User: A tryptophan in a loop, flanked in the site by helices, marks the surface of interest on Recombination enhancement function protein.

Target: MKRTPLKRGKPLRAKTRMKQRSDKRKAYRASDEGKAATAYLQAVKRLPCAVCSAPPPSDAHHVICDRFGTRKSSDWDAIPLCKKHHQDGPEAIHNGKASWVALHGPDWEYIDQTQLQILGEVRDV

Starting minibinder, 65 residues: GEESENERMIKIAIRIADRLAERMEKMKENGEEDDEEVEKLKQKMARIYAILENLMERMKEEESQ

Structure prediction before any mutation:
Amino acid sequence: MKRTPLKRGKPLRAKTRMKQRSDKRKAYRASDEGKAATAYLQAVKRLPCAVCSAPPPSDAHHVICDRFGTRKSSDWDAIPLCKKHHQDGPEAIHNGKASWVALHGPDWEYIDQTQLQILGEVRDV
Amino acid sequence: GEESENERMIKIAIRIADRLAERMEKMKENGEEDDEEVEKLKQKMARIYAILENLMERMKEEESQ
């Protein structure tokens, strides 16, 4: 009788965002979504540095370069950087973003390859 | 282990795809449809779906041993 074969344009998440708090952040980390994000960050740390291929472990760097205006970085936007390129010394992005970007491009350019590398790790099994 | 590596990777892939879908929906709502950005998102979605097919195939192989 009823016929609704349309399952293509699934519902979006245009939900109103609540103001974030410290308590909400703690609940997020304990949730299933937060646990999956934590597992993703651990997988990022197992990759070589996106910039120089230094062997793991890497830091999971949450990107800080603007992409289309102000946007808060999420765990899913993390990329692998060795300490030299992440936070230690004159080549680190946190110690000289403009010069880092001049050499390597904006850090958000590495998000896609990081995600696909992590998902492709199972390929080599 | 309660959760296999393939199960964990499938969950990660689904969440990344969900974020891409949200991003495409927001671009549509805001009228910020940049053809180049939309095409990049579509290409990434296609790659993620191909990865999901591989992961599901690997799960079937693990189950049959």

How do the two meet?

Reply: That tryptophan is the target's W76. The binder's first helix lies against it and against target Y40 and L119, while its second helix reaches target D112, Q115 and L119. Every structure and binding effect here is computed, not measured. Each trial makes substitutions in the template, the best binder so far.

User: Binder I16, in the first helix, rests against target W76 and Q115. If we introduce I16->Y, should we expect improvement?

Reply: No, expect a steep decline. The variant has no reliable modelled pose. A large phenol ring probably cannot fit where the compact isoleucine sits.

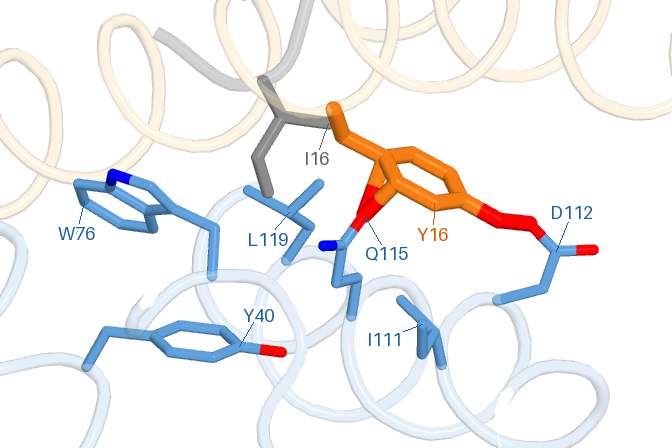
I16->Y near target Y40, W76, Q115 and L119, with the old side chain gray, the new one orange and target residues blue. Each close-up shows one of several predicted models, with close polar atoms joined by dashes; the text follows the consensus of the predictions, so the two can differ.

User: Binder R47, in the second helix, only grazes target L116. How does R47->N stack up against the template?

Reply: Roughly level in the predictions. Asparagine makes no lasting contact, and there was apparently little to lose.

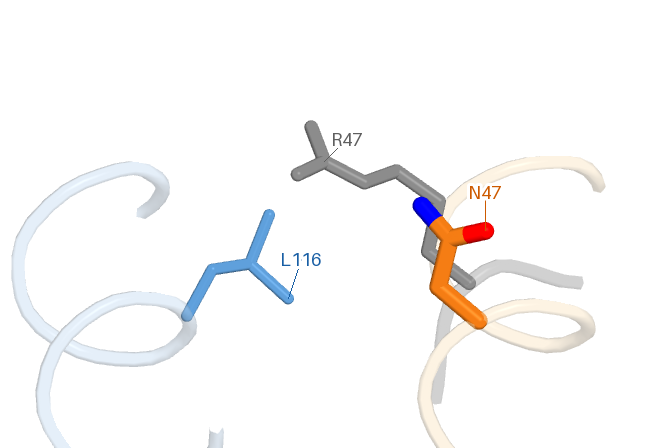
R47->N beside target L116.

User: Is the binder predicted to bind better with I16->P, replacing the isoleucine on target W76 and Q115?

Reply: No, far worse, with no dependable pose. Proline lacks the backbone hydrogen a helix needs, so it may distort the helix as well as sacrifice packing.

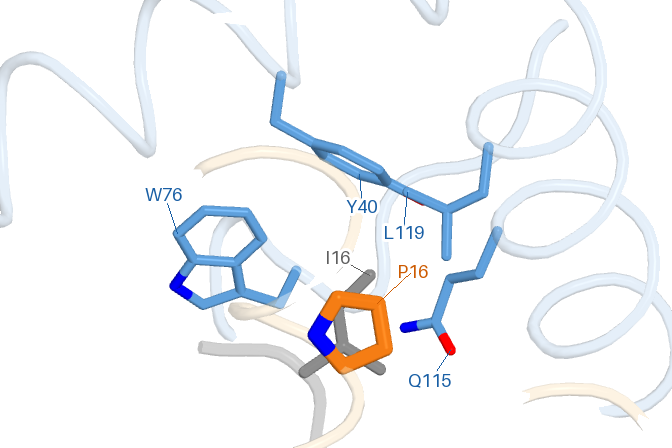
I16->P laid onto the template's pose, near target Y40, W76, Q115 and L119.

User: Binder E37, in the second helix, brushes target R67 and F68. Briefly: E37->D and binding?

Reply: No real effect is predicted. The shorter acid holds no steady contact. The pose shifts, so binder K11 forms a salt bridge with target D32, while binder E3 comes near that same negative charge.

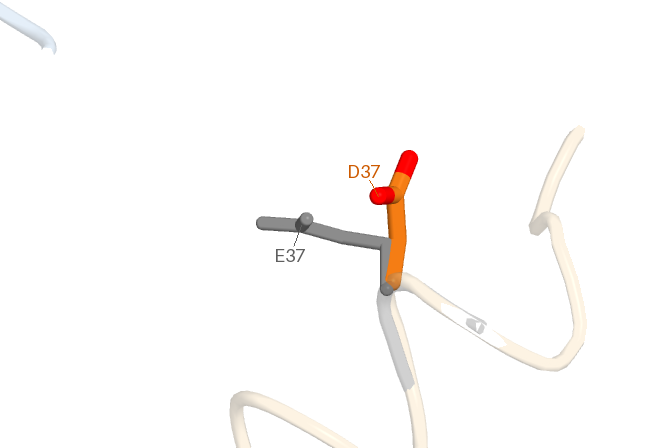
E37->D with the old binder laid onto the new pose and no target residue near enough to draw.

User: Binder R8, early in the first helix, leans on target A39. What's R8->F likely to do to binding?

Reply: Likely nothing. The ring touches target K35 and A39 in a shifted pose. Binder K11 pairs with target D32 and binder K44 reaches target L116, but binder R19 loses its hydrogen bond to target S74. These changes may offset each other.

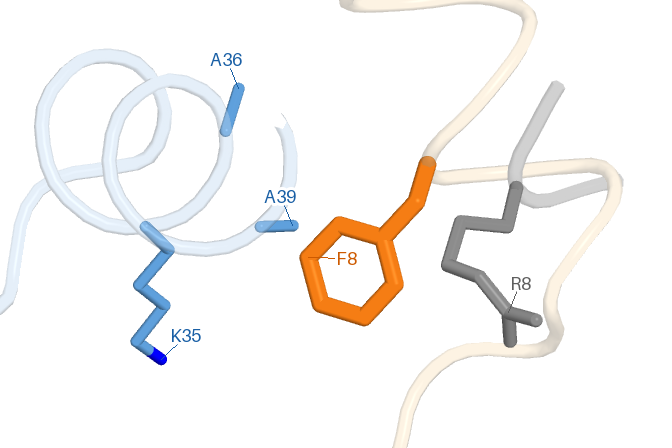
R8->F near target K35, A36 and A39.

User: That R19 also lies on target W76 and pairs with D77, close to the like charge of target R71. Binder E37 skims the target's R67 and F68. Is R19->S/E37->A predicted to be better, worse or the same?

Reply: About the same. Neither small residue keeps a steady contact, and the pose shifts to pair binder K11 with target D32. That bridge and relief from repulsion may compensate for the losses.

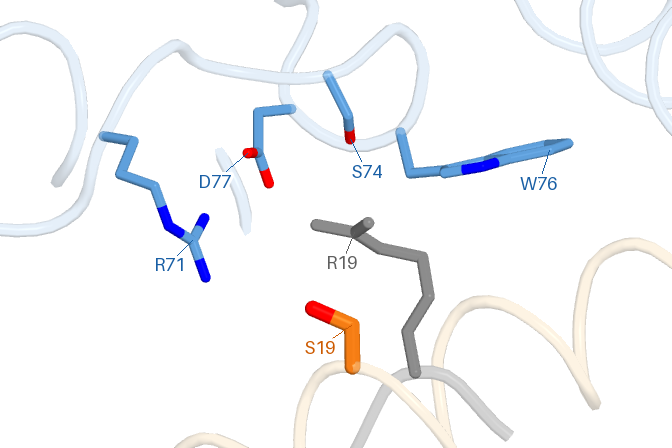
R19->S near target R71, S74, W76 and D77.

User: If we introduce I16->H at the contact with target W76 and Q115, should we expect improvement?

Reply: No, expect a large decline. No trustworthy pose emerges. A flat, polar ring seems a poor stand-in for branched hydrocarbon here.

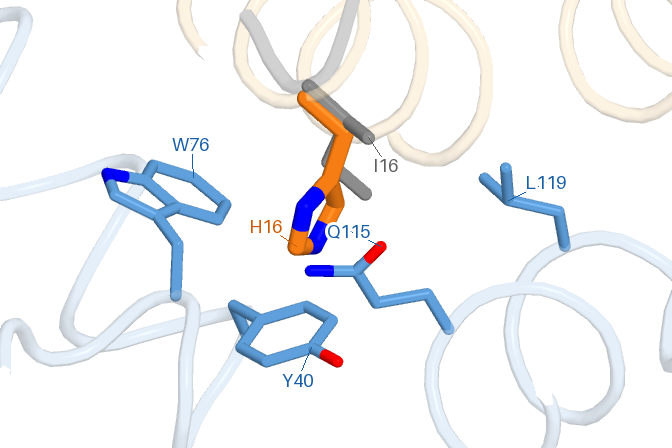
I16->H laid onto the template's pose, near target Y40, W76, Q115 and L119.

User: Binder R15, in the first helix, lies against target E33 and W76 and forms a salt bridge with E33. How does R15->Y compare with the template?

Reply: Far ahead in predicted binding, so it becomes the template. Tyrosine touches target E33, A36 and W76 and hydrogen-bonds to the backbone of E33. Binder I12 also gains target A36. A rigid ring with a polar tip plausibly offers more here than a flexible, charged chain.

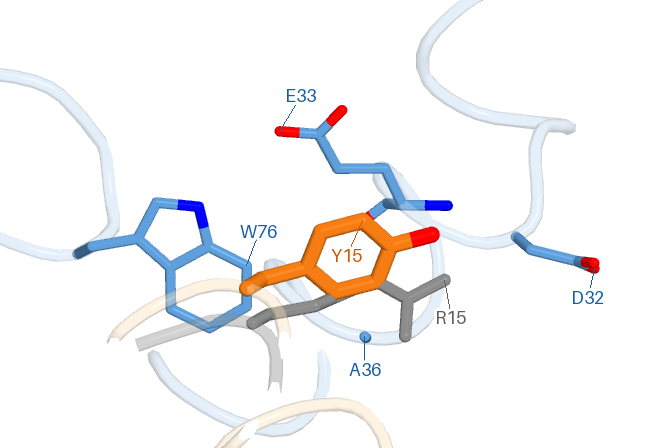
R15->Y near target D32, E33, A36 and W76.

User: Binder R19 still engages target S74, W76 and D77. Is binding expected to be better with R19->H?

Reply: No, about the same. Histidine rests on target W76 and D77 and hydrogen-bonds to D77, while binder I16 gains target Y40. The position appears tolerant, and the template keeps arginine.

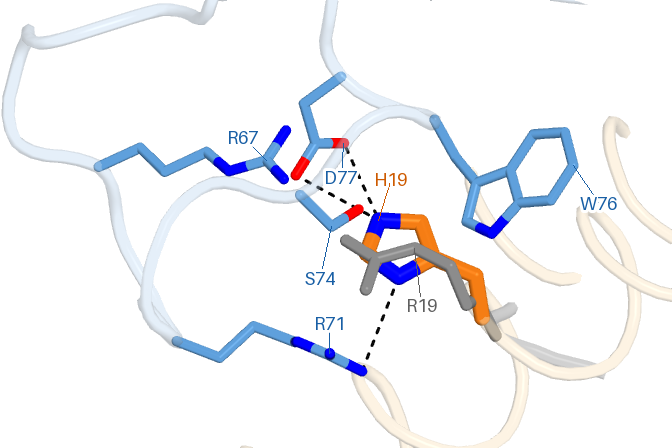
R19->H near target R67, R71, S74, W76 and D77.

User: Binder I12, in the first helix, touches target A36, Y40, W76 and L119. Briefly: I12->Y and binding?

Reply: It improves predicted binding and joins Y15 in the template. The ring trades target A36 for A39 and I118 while keeping the other three. Binder M9 gains target L119, and binder R8 leaves target A39. This broad, mostly nonpolar patch seems to have room for a larger side chain.

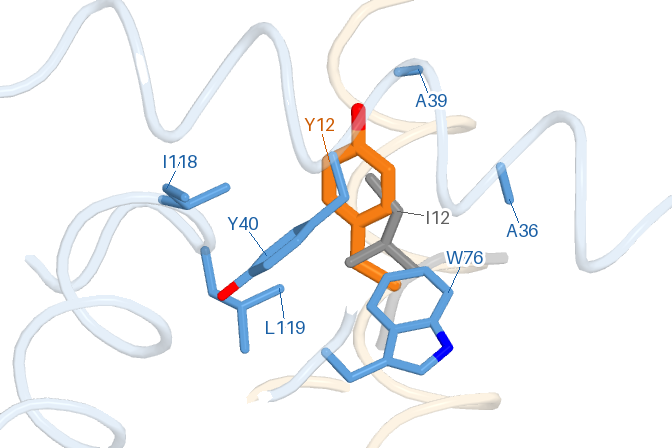
I12->Y near target A36, A39, Y40, W76, I118 and L119.

User: Binder A13 sits against target L119, and binder I16 against target W76 and Q115. What's A13->L/I16->Y likely to do?

Reply: Likely diminish binding greatly, with no credible pose. I16->Y alone did that on the starting design, so the effect of A13->L stays unknown.

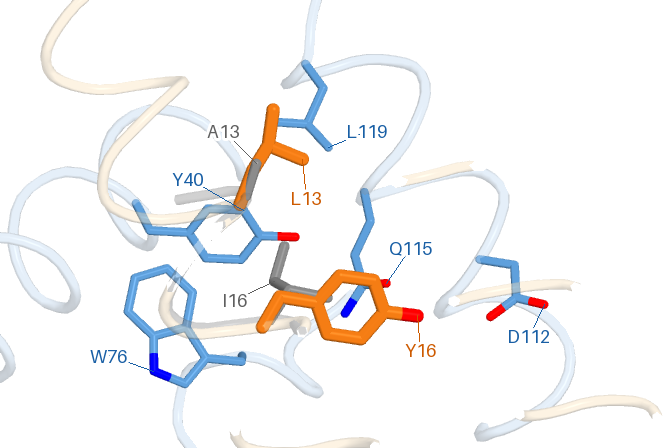
A13->L/I16->Y laid onto the template's pose, near target Y40, W76, D112, Q115 and L119.

User: Binder I48, in the second helix, just reaches target L119. Is I48->V expected to be better, worse or the same?

Reply: Much the same. Valine loses that marginal touch. Elsewhere, binder contacts with target R67 and F68 reshuffle, including loss of the salt bridge from binder E37, apparently at little net cost.

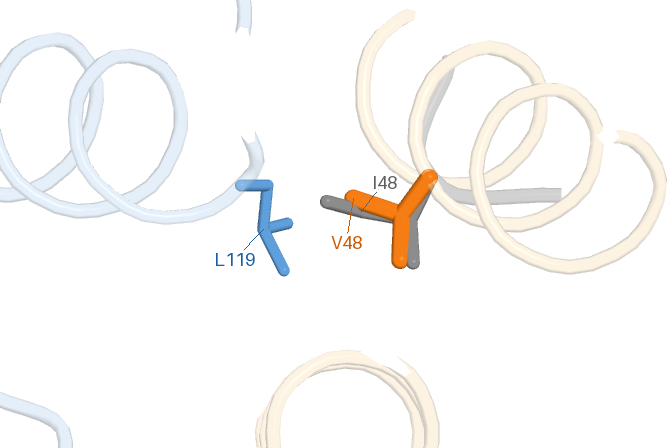
I48->V beside target L119.

User: Binder L41, also in the second helix, has no consistent target contact. If we introduce L41->V, should we expect improvement?

Reply: No, expect no meaningful change. Valine makes no such contact either, which may be why. Binder R23 moves from target F68 to R67, and binder R19 slips off target W76.

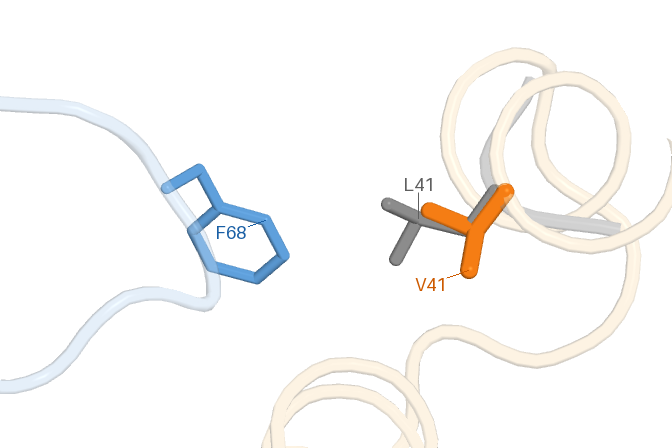
L41->V near target F68.

User: Binder Y15 covers target E33, A36 and W76 and bonds to the E33 backbone. How does Y15->A stack up?

Reply: Behind the template, as modelled. Alanine retains only target W76. Losing both the ring's coverage and its hydrogen bond is the likely cost.

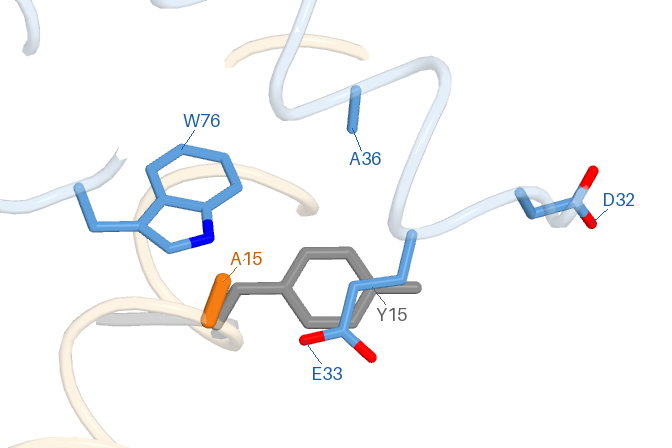
Y15->A near target D32, E33, A36 and W76.

User: Take binder A13, on target L119, and binder I16, on target W76 and Q115. Is predicted binding better with A13->E/I16->T?

Reply: No, much worse, and the pose is uncertain. Both substitutions put polar groups against largely nonpolar surface, so either or both could be responsible.

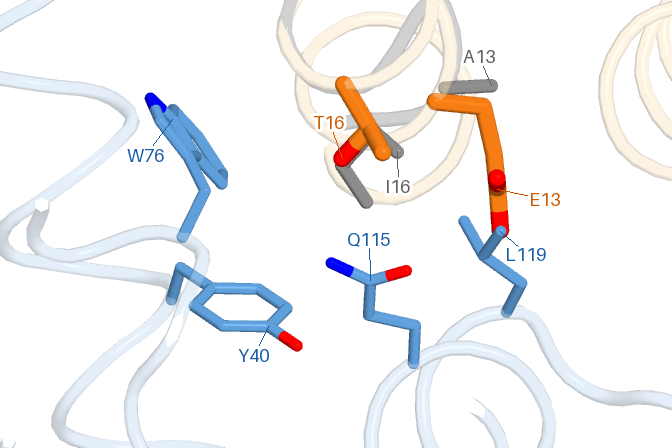
A13->E/I16->T laid onto the template's pose, near target Y40, W76, Q115 and L119.

User: Briefly: Y15->L, replacing the tyrosine on target E33, A36 and W76, and binding?

Reply: It impairs predicted binding. Leucine touches target E33 and W76 but misses A36 and cannot form the hydrogen bond. Hydrophobic bulk alone seems insufficient, although these variants do not separate the value of the ring from that of its hydroxyl.

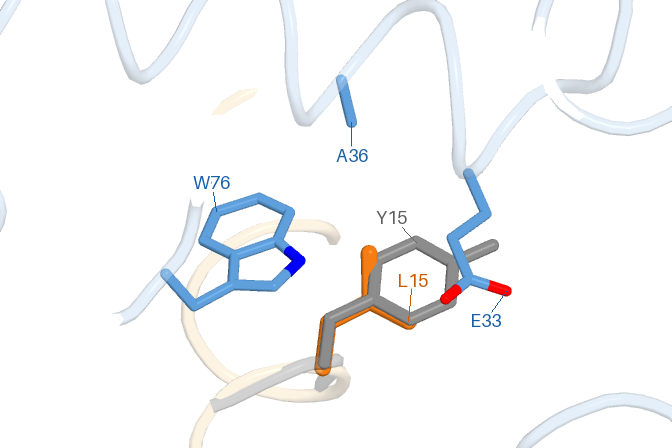
Y15->L near target E33, A36 and W76, with the old binder laid onto the new pose.

User: What's I16->L likely to do, swapping the isoleucine on target W76 and Q115 for its isomer?

Reply: Likely diminish binding. Leucine keeps both contacts and adds target L119, while binder R47 loses target L116. The contacts alone hardly explain the decline, which suggests that the exact branching matters.

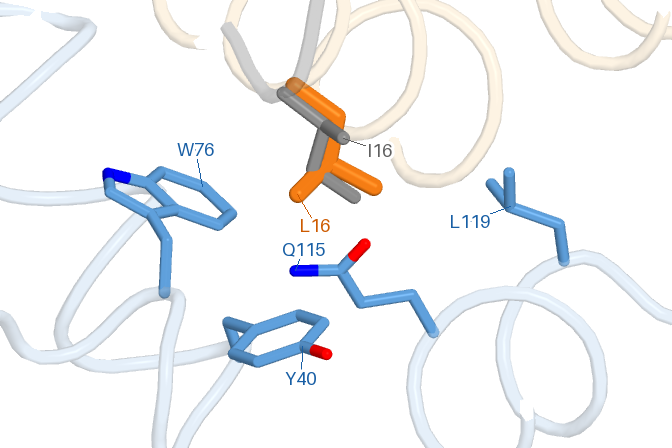
I16->L near target Y40, W76, Q115 and L119.

User: Binder M9, in the first helix, rests on target L119. Binder K44, in the second, forms a salt bridge with target D112 and a hydrogen bond with Q115. Is M9->R/K44->L predicted to be better, worse or the same?

Reply: Better, and both enter the template. R9 keeps target L119 and hydrogen-bonds to the backbone of target I118. L44 gives up lysine's polar bonds and nestles against target D112 and L116, while binder I48 settles on target L119. The new hydrogen bond or the added nonpolar packing could explain the gain, since neither substitution is tried alone.

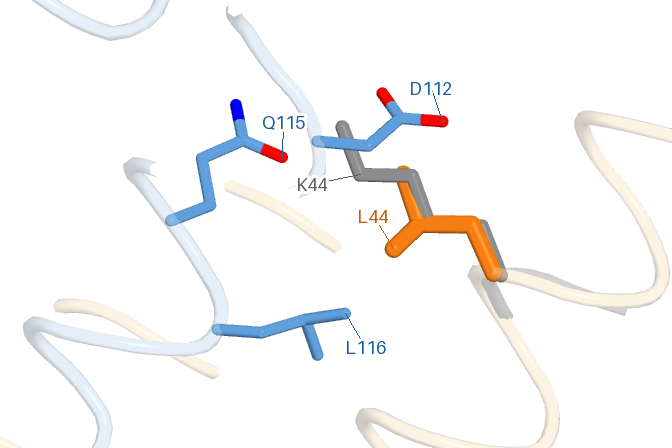
K44->L near target D112, Q115 and L116, with the old binder laid onto the new pose.

User: Binder I16 now touches target Y40, W76 and Q115, while binder K26, late in the first helix, has no steady partner. If we introduce I16->L/K26->G, should we expect improvement?

Reply: No, expect a decline. Leucine trades target Y40 for L119, and glycine contacts nothing. Binder Y12 loses target L119, and binder R23 and L41 lose target F68. Glycine may loosen the helix, but I16->L alone already set back the previous template.

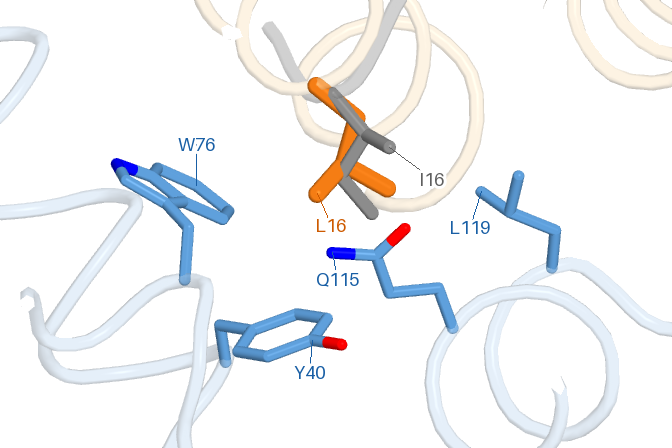
I16->L near target Y40, W76, Q115 and L119.

User: Which design comes out best?

Reply: The one carrying M9->R/I12->Y/R15->Y/K44->L. Its predicted binding is far better than the start's, and its interface is modelled with confidence.

Final sequence: GEESENERRIKYAIYIADRLAERMEKMKENGEEDDEEVEKLKQLMARIYAILENLMERMKEEESQ

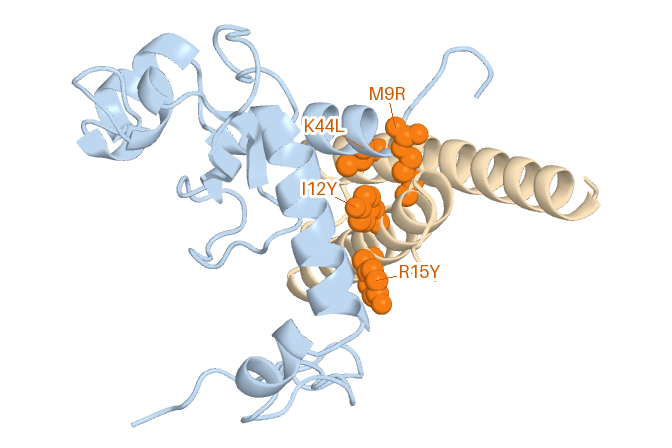
The final complex, with the target pale blue, the binder pale orange and side chains that differ from the start as orange spheres.

User: What does this target want from a binder?

Reply: The predictions favor a first helix that covers the surface around target Y40, W76 and L119 with well-fitted side chains. Tyrosine suits binder positions 12 and 15, where it packs broadly and, in the final model, hydrogen-bonds to the backbone of target A39 and E33 respectively. Binder position 16 favors isoleucine over everything tried. R9 and L44 are favored as a pair, adding a backbone hydrogen bond at target I118 and packing at target L116.

Binder positions 8, 19, 37, 41, 47 and 48 tolerate the changes tried, without predicted gain. The predictions argue against alanine or leucine at 15, and against rings, proline or even leucine at 16. Alanine remains the cautious choice at 13, where replacements appear only alongside changes at 16.